# Side-chain replacements in a nanobody against 4a-hydroxytetrahydrobiopterin dehydratase

The target, a 4a-hydroxytetrahydrobiopterin dehydratase from Bacteroidota: MAGNNRNHLWDHKETRLERTFVLPSFQASLDFVAAVGAIAEACNHHPFIAIDYRTVVLYSTTHDEGNVVTDLDHELAQKIDAAFAAVD

The starting nanobody (VHH): QVQLVESGGGLVQAGGSLRLSCTASGYIYTPSYEAWYRQAPGKERELVAAIFSNGFTFYADSVKGRFTISRDNTKNTVSLQMDSLKPEDTAVYYCNAWENDRARRKSTDFWGQGTQVTVSS

Folding the sequences together gives this model.
Amino acid sequence: MAGNNRNHLWDHKETRLERTFVLPSFQASLDFVAAVGAIAEACNHHPFIAIDYRTVVLYSTTHDEGNVVTDLDHELAQKIDAAFAAVD
Amino acid sequence: QVQLVESGGGLVQAGGSLRLSCTASGYIYTPSYEAWYRQAPGKERELVAAIFSNGFTFYADSVKGRFTISRDNTKNTVSLQMDSLKPEDTAVYYCNAWENDRARRKSTDFWGQGTQVTVSS
Repeated sequence: MAGNNRNHLWDHKETRLERTFVLPSFQASLDFVAAVGAIAEACNHHPFIAIDYRTVVLYSTTHDEGNVVTDLDHELAQKIDAAFAAVD
Repeated sequence: QVQLVESGGGLVQAGGSLRLSCTASGYIYTPSYEAWYRQAPGKERELVAAIFSNGFTFYADSVKGRFTISRDNTKNTVSLQMDSLKPEDTAVYYCNAWENDRARRKSTDFWGQGTQVTVSS
């Protein structure tokens, strides 16, 4: 029910959540990744982060559960989406 | 169980200031992050500002330079100073705190009931 629409802006792969973000400038990409980093530290749960100029790609999985998507990944994604919406 | 109680909302003229406060009641804890969200009628709830345990702060573009989030650890209180208020800041403001229980690999969101801020032109 809630999981069916949970984090609908993310691509739900078998082993991970993925989302690509496009920012208006390279500096905006760096600033967004700084926010992502603060969120990841607060969650004690860290995504794969790639920055390609104005494009930021994030992957999230729970490695110590055998590379599956858990509530930690969903909560991380929710906070990241809120931060992106606030600077979009 | 932690309960968040917001205060400081009200009616203010455009250009004015308000200070919101959020106090955690119950037992003492150290949240990994605290934030203010707001929701205007007919709109989705949006993140306004966040403060992290390491002191990092984050602001929505719409409030940068006008709002300041701060934390007083001695009072277990997080505050949002809102200056240069505009009618578009009118919303219910919600306090949010997030606690990460590493031993149980669980995170818990705590939300306040909200406080109304109304900015008249």

The site is mostly helical. Target residues A34 to C43 and L72 to V87 present an alanine-rich face that also carries E75 and K79, with N44 and D64 in nearby loops. Numbering runs sequentially along each chain, not by an antibody scheme.

All structures and binding changes here come from computation, not experiment. Each round modifies the best design so far, the incumbent.

## Round 1: W98->V and S107->K

In the binder's CDR3, W98 lies against target A42, C43 and K79, while S107 grazes target L72 and E75. The binder with W98->V and S107->K is predicted to be a much weaker hit than the incumbent.

No reliable pose emerges. Valine may be too short to replace the ring, or the lysine may be repelled by target K79.

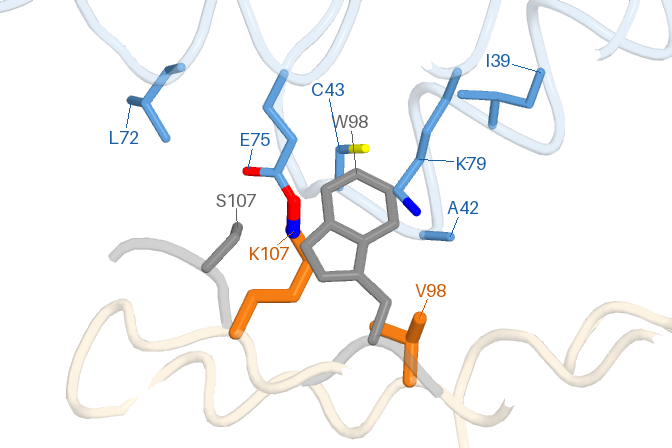
W98->V and S107->K near target C43, E75 and K79, with old side chains gray, new ones orange and target residues blue. Each close-up shows one of several predicted models, with close polar atoms joined by dashes; a bond that most other predictions lack is treated as absent in the text.

## Round 2: Y33->D, F52->M and R102->L

Binder Y33 touches target K79, F52 covers target A38, I39 and A42, and R102 hydrogen-bonds to target N44. Predicted affinity for the triple variant drops sharply.

Its placement is uncertain. Losing aromatic surface and a hydrogen-bond donor could both hurt, and their effects cannot be separated.

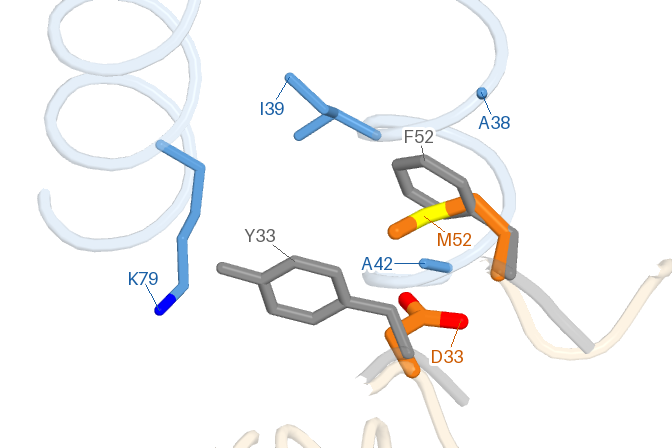
F52->M and Y33->D laid onto the earlier pose, beside target A38, I39, A42 and K79.

## Round 3: Y33->F and R102->H

These replacements take the hydroxyl off binder Y33, beside target K79, and shorten the side chain reaching target N44. Grafting them onto the incumbent greatly loosens its modelled grip.

There is no dependable pose to inspect, but polar groups and their reach may matter even when a ring is kept.

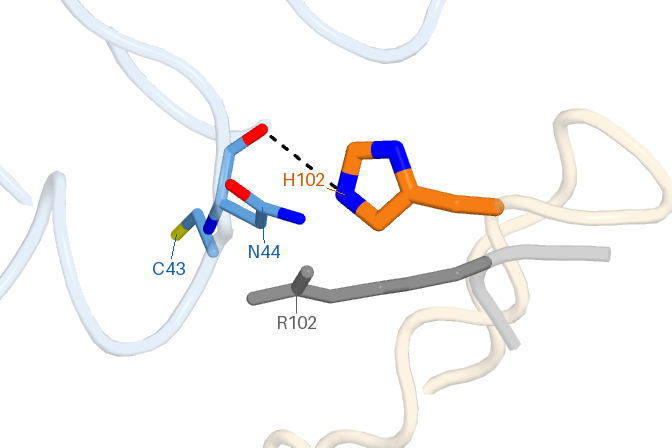
R102->H beside target C43 and N44.

## Round 4: R105->Y and D109->Y

Binder R105 forms salt bridges with target D64 and E65, as binder D109 does with target K79. The double tyrosine replacement severely compromises predicted affinity.

The binding mode is unresolved. Neutral tyrosines cannot maintain those charge pairs, which is a plausible cause.

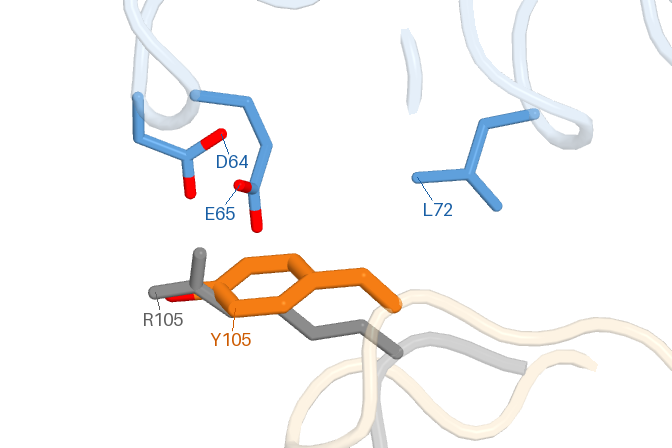
R105->Y laid onto the earlier pose, near target D64, E65 and L72.

## Round 5: S32->F, F52->N and F58->L

Binder S32 hydrogen-bonds to the backbone of target A42, part of the patch under binder F52. Binder F58 spans target A35, A83, A86 and V87. Replacing all three is a large predicted loss for binding.

No convincing complex results. Phenylalanine may crowd the serine's space, while asparagine and leucine probably cover the alanines less well than rings.

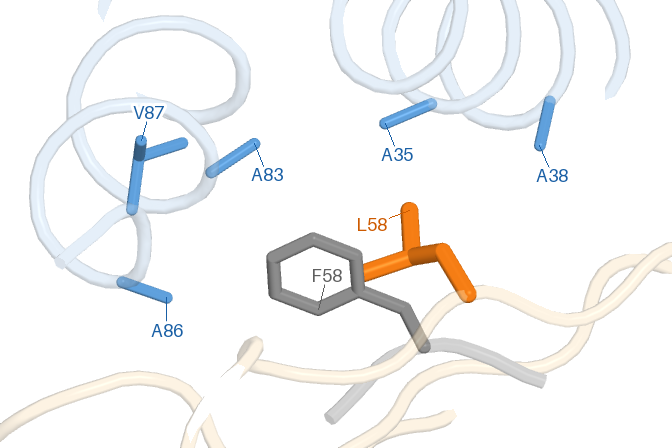
F58->L among target A35, A83, A86 and V87.

## Round 6: F56->W and R105->S

Binder F56 rests on target A34, A35 and A38, and R105 pairs with the target's acidic loop. With tryptophan and serine there, the binder is a far weaker predicted hit than the incumbent.

The new contacts cannot be trusted. Serine gives up the charge pairing, though the larger ring could also be responsible.

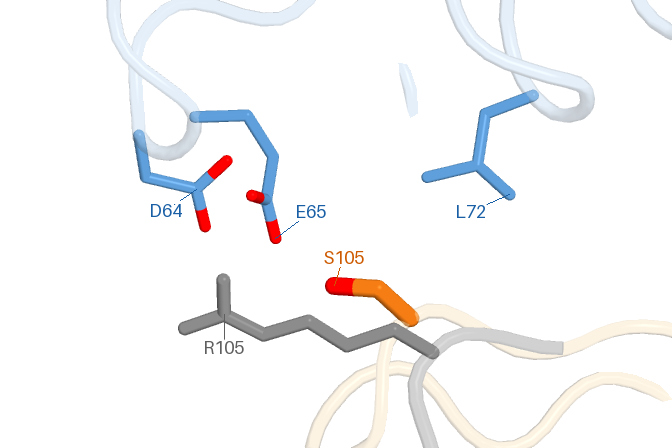
R105->S laid onto the earlier pose, near target D64, E65 and L72.

## Round 7: S32->A and F56->H

Binder S32 loses the hydroxyl facing target A42, and F56 becomes a more polar ring over target A34, A35 and A38. Predicted affinity goes down steeply.

The pose is unsettled. Alanine methyl groups offer histidine no hydrogen-bond partner, which may compound the loss of the serine's bond.

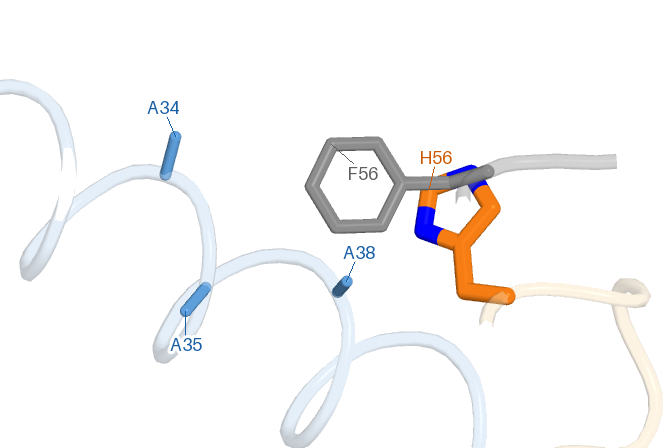
F56->H beside target A34, A35 and A38.

## Round 8: Y33->F and F56->Y

A hydroxyl leaves binder Y33, next to target K79, and another is added to binder F56, over the target's alanines. Grafting this pair onto the incumbent is predicted to loosen its grip considerably.

No firm pose explains such a large effect from small changes. Y33->F is shared with round 3, which casts suspicion on it without isolating it.

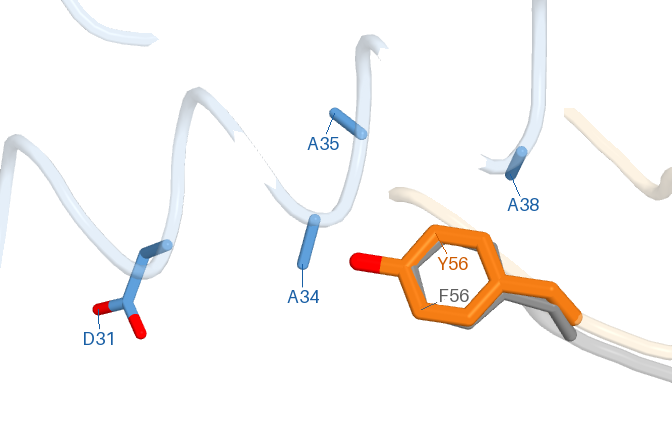
F56->Y near target D31, A34, A35 and A38.

## Round 9: F52->H and R102->K

Binder F52 sits on target A38, I39 and A42, and R102 bonds to target N44. The two replacements badly compromise computed affinity.

The variant cannot be placed with confidence. Since lysine keeps the charge, a polar histidine on a nonpolar patch is the more tempting explanation.

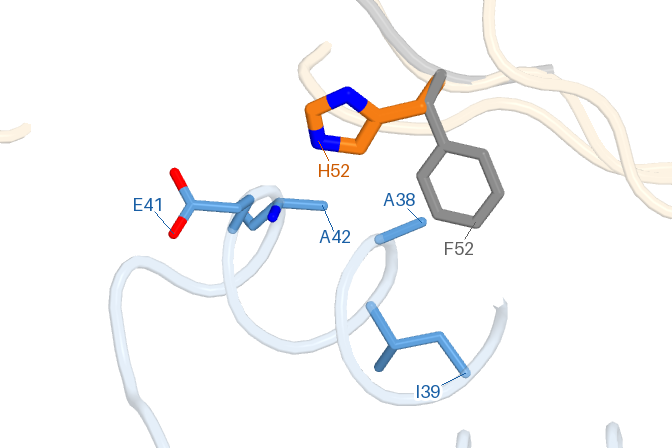
F52->H laid onto the earlier pose, by target A38, I39, E41 and A42.

## Round 10: I28->T and F52->V

Binder I28, in CDR1, has no lasting contact with the target, whereas F52 covers target A38, I39 and A42. The pair of replacements is a large predicted gain for binding, and this variant becomes the incumbent.

V52 holds the same patch. Binder S32 now reaches target C43, Y33 reaches target I39, and framework Y37 meets target A82, although R102 loses its hydrogen bond to target N44. A smaller hydrophobe may let its neighbours settle closer, but I28->T could also contribute.

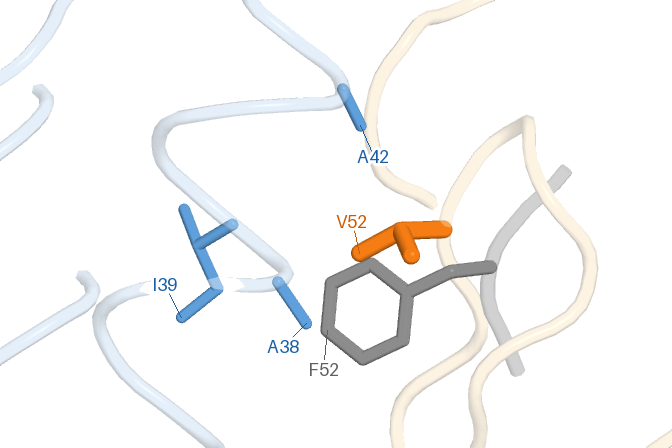
F52->V against target A38, I39 and A42.

## Round 11: Y33->D and S107->F

In the new incumbent, binder Y33 contacts target I39 and K79, and S107 hydrogen-bonds to target E75. The binder with both replaced is a much weaker hit in the prediction.

It finds no reliable pose. Any attraction between aspartate and target K79 apparently fails to repay the lost ring or the added bulk at binder position 107.

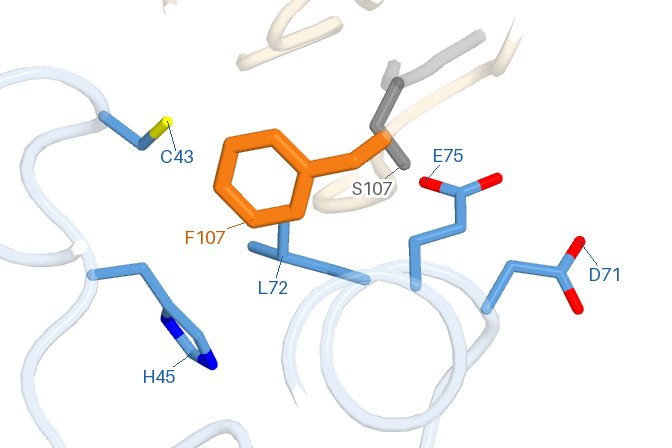
S107->F laid onto the earlier pose, near target C43, L72 and E75.

## Round 12: N100->F and S107->T

Binder N100 hydrogen-bonds to the backbone of target C43 and touches target L72, while S107 bonds to target E75. Predicted affinity for this variant falls a long way.

F100 lies against target C43 and N44, and T107 touches target C43 while keeping the serine's bond. Binder Y33 trades target I39 and K79 for A42, and S32 leaves target C43. The extra bulk may displace CDR1, outweighing new contacts by binder F56 and W98.

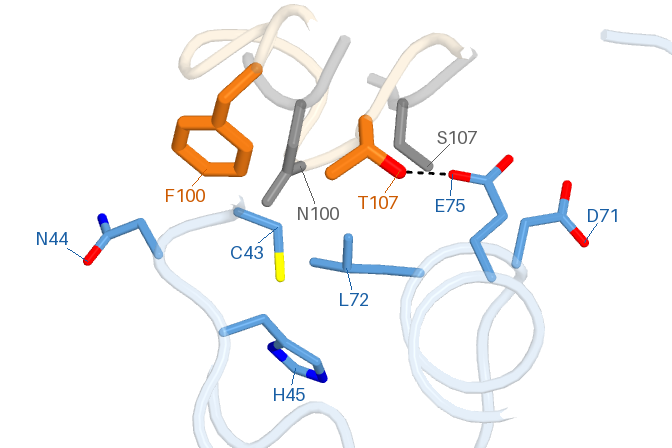
N100->F and S107->T near target C43, N44, L72 and E75.

## Round 13: N100->D and S107->N

The same binder residues, bonded to target C43 and E75, now become aspartate and asparagine. Grafting these onto the incumbent loosens its predicted grip.

D100 only brushes target N44, and N107 rests on target L72. Neither keeps its predecessor's hydrogen bond, and binder N96 loses its bond to target K79. Aspartate's side chain cannot donate to a backbone carbonyl, and its charge probably sits poorly near target E75.

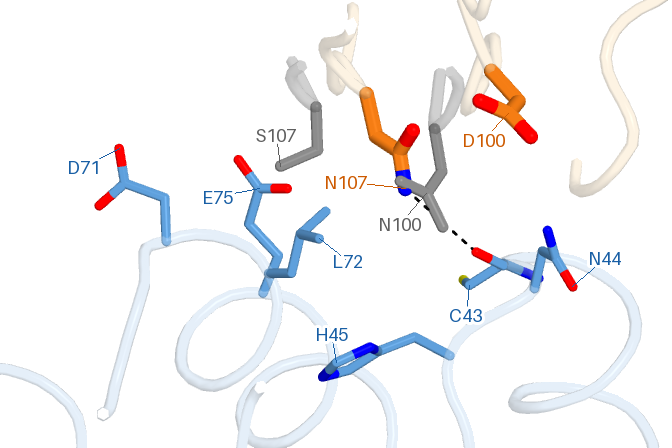
N100->D and S107->N near target C43, N44, L72 and E75.

## Round 14: S32->N, S53->W and F56->Y

Binder S32 contacts target A42 and C43, S53 skims target A42, and F56 covers target A35 and A38. Enlarging all three heavily compromises predicted affinity.

No trustworthy pose results. There may be too little room between these loops and the target helix.

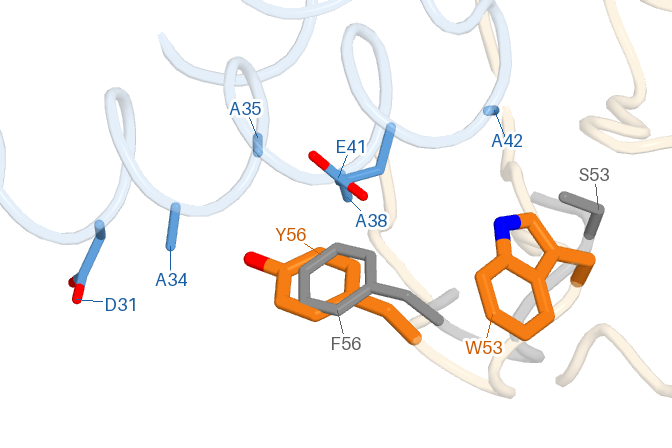
F56->Y and S53->W along target A34, A35, A38, E41 and A42.

## Round 15: S32->F and Y59->D

Binder S32 sits against target A42 and C43, while Y59 makes only glancing contact with target V87. Replacing them is a major computed loss for binding.

The pose is again uncertain. As in round 5, phenylalanine may crowd the helix, although losing Y59 might disturb the nanobody itself.

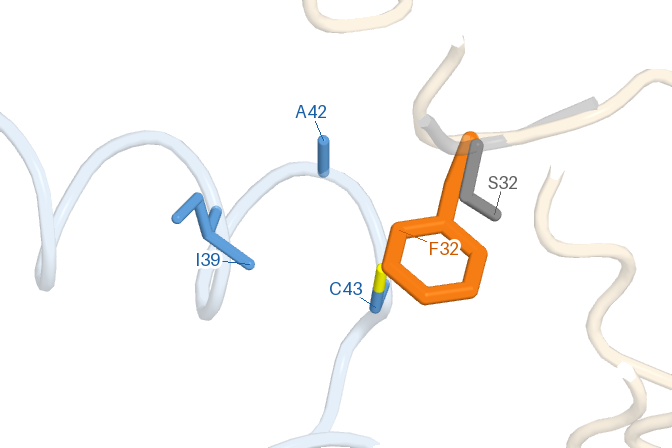
S32->F laid onto the earlier pose, beside target I39, A42 and C43.

## Round 16: F56->S and R105->G

Binder F56 covers target A35 and A38, and R105 forms a salt bridge with target E65. With both trimmed, the binder is a weaker predicted hit than the incumbent.

S56 hardly reaches target A38, and G105 only skims target T70, D71 and L72. Binder F58 trades target A83 for A38, and W98 leaves target L72. Reduced nonpolar coverage and the missing charge pair are both likely costs.

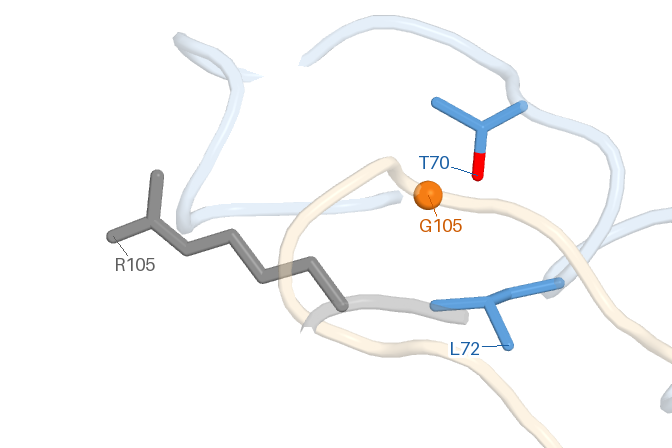
R105->G near target T70 and L72, with the old binder laid onto the new pose.

## Round 17: V52->F and W98->Y

Binder V52, on target A38, I39 and A42, reverts to phenylalanine. W98, which becomes tyrosine, contacts target C43, L72, E75, L76 and K79 and hydrogen-bonds to that glutamate. Predicted affinity goes up, and both replacements carry forward.

F52 covers the same patch. Y98 touches target A42, C43, E75 and K79 and preserves the hydrogen bond. Binder Y33 moves from target I39 to A42 and gains a hydrogen bond to target K79. The slimmer ring at 98 may allow this arrangement. Evidently, valine is not essential at 52.

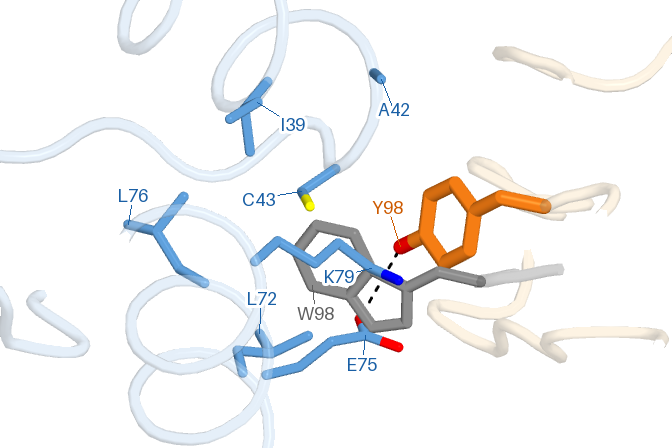
W98->Y among target A42, C43, L72, E75 and K79.

## Round 18: T30->E, N100->L and S107->G

Binder T30 has no persistent target contact, N100 bonds to the backbone of target C43, and S107 bonds to target E75. Grafting all three replacements onto the incumbent improves its predicted grip, and they are kept.

L100 rests against target C43, G107 just brushes target E75, and E30 finds no regular partner. With hydrogen bonds given up, the contacts do not readily explain the gain. Leucine may suit the nonpolar cysteine without phenylalanine's bulk, and glycine may relax the loop.

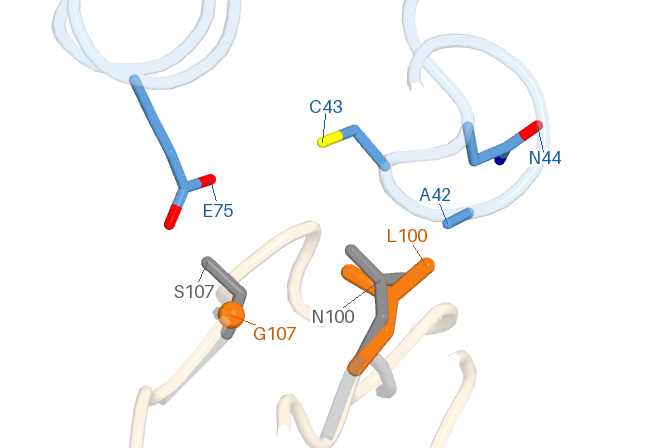
N100->L and S107->G near target A42, C43, N44 and E75.

## Round 19: F52->M and F56->D

Together, binder F52 and F56 cover target A34, A35, A38, I39 and A42. The two replacements severely compromise predicted affinity.

The pose shifts: M52 lands on target A82, D56 has no stable contact, and binder Y33 loses target A42 and its bond to target K79. Burying a carboxylate against alanines is costly and may drive the move, though methionine could share the blame.

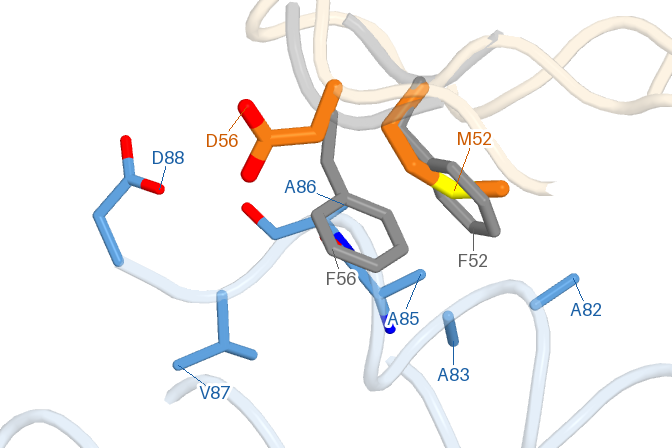
F52->M and F56->D near target A82, A86 and V87, with the old binder laid onto the new pose.

## The resulting design

The best design is the one from round 18: QVQLVESGGGLVQAGGSLRLSCTASGYTYEPSYEAWYRQAPGKERELVAAIFSNGFTFYADSVKGRFTISRDNTKNTVSLQMDSLKPEDTAVYYCNAYELDRARRKGTDFWGQGTQVTVSS

It carries I28->T, T30->E, W98->Y, N100->L and S107->G, with F52 restored. It is predicted to bind far better than the start, and its modelled interface is confident.

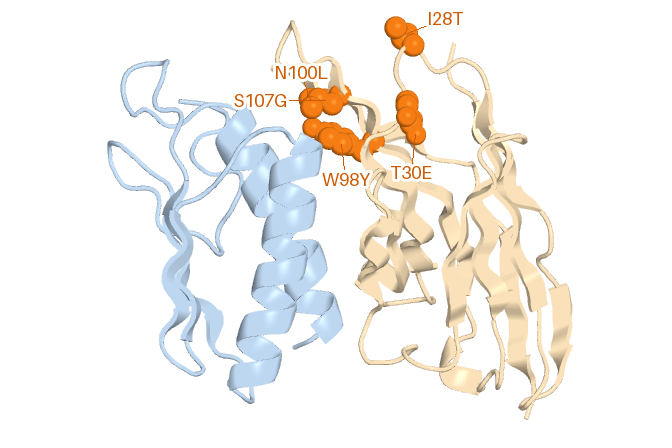
The final complex, with the target pale blue, the binder pale orange and side chains that differ from the start as orange spheres.

## What this target wants

Every replacement comes with others, so preferences at single positions are inferences. The predictions favor nonpolar CDR2 side chains over the target's alanine-rich helices: phenylalanine or valine at binder position 52, and phenylalanine at 56 and 58. Alongside them, binder D61 makes a backbone hydrogen bond to target A86.

At the centre, they favor a small serine at binder 32, against target A42, and aromatics that can hydrogen-bond: Y33 toward target K79, and tyrosine or tryptophan at 98 toward target E75. Leucine at binder 100 works against target C43 when accompanied by glycine at 107. Binder R105 and D109 are best kept charged, facing the target's acidic loop and K79 respectively.

The predictions disfavor variants that put polar or charged groups over the alanines, add bulk at binder 32 or 107, remove the rings at 33 or 98, or give up the salt bridges.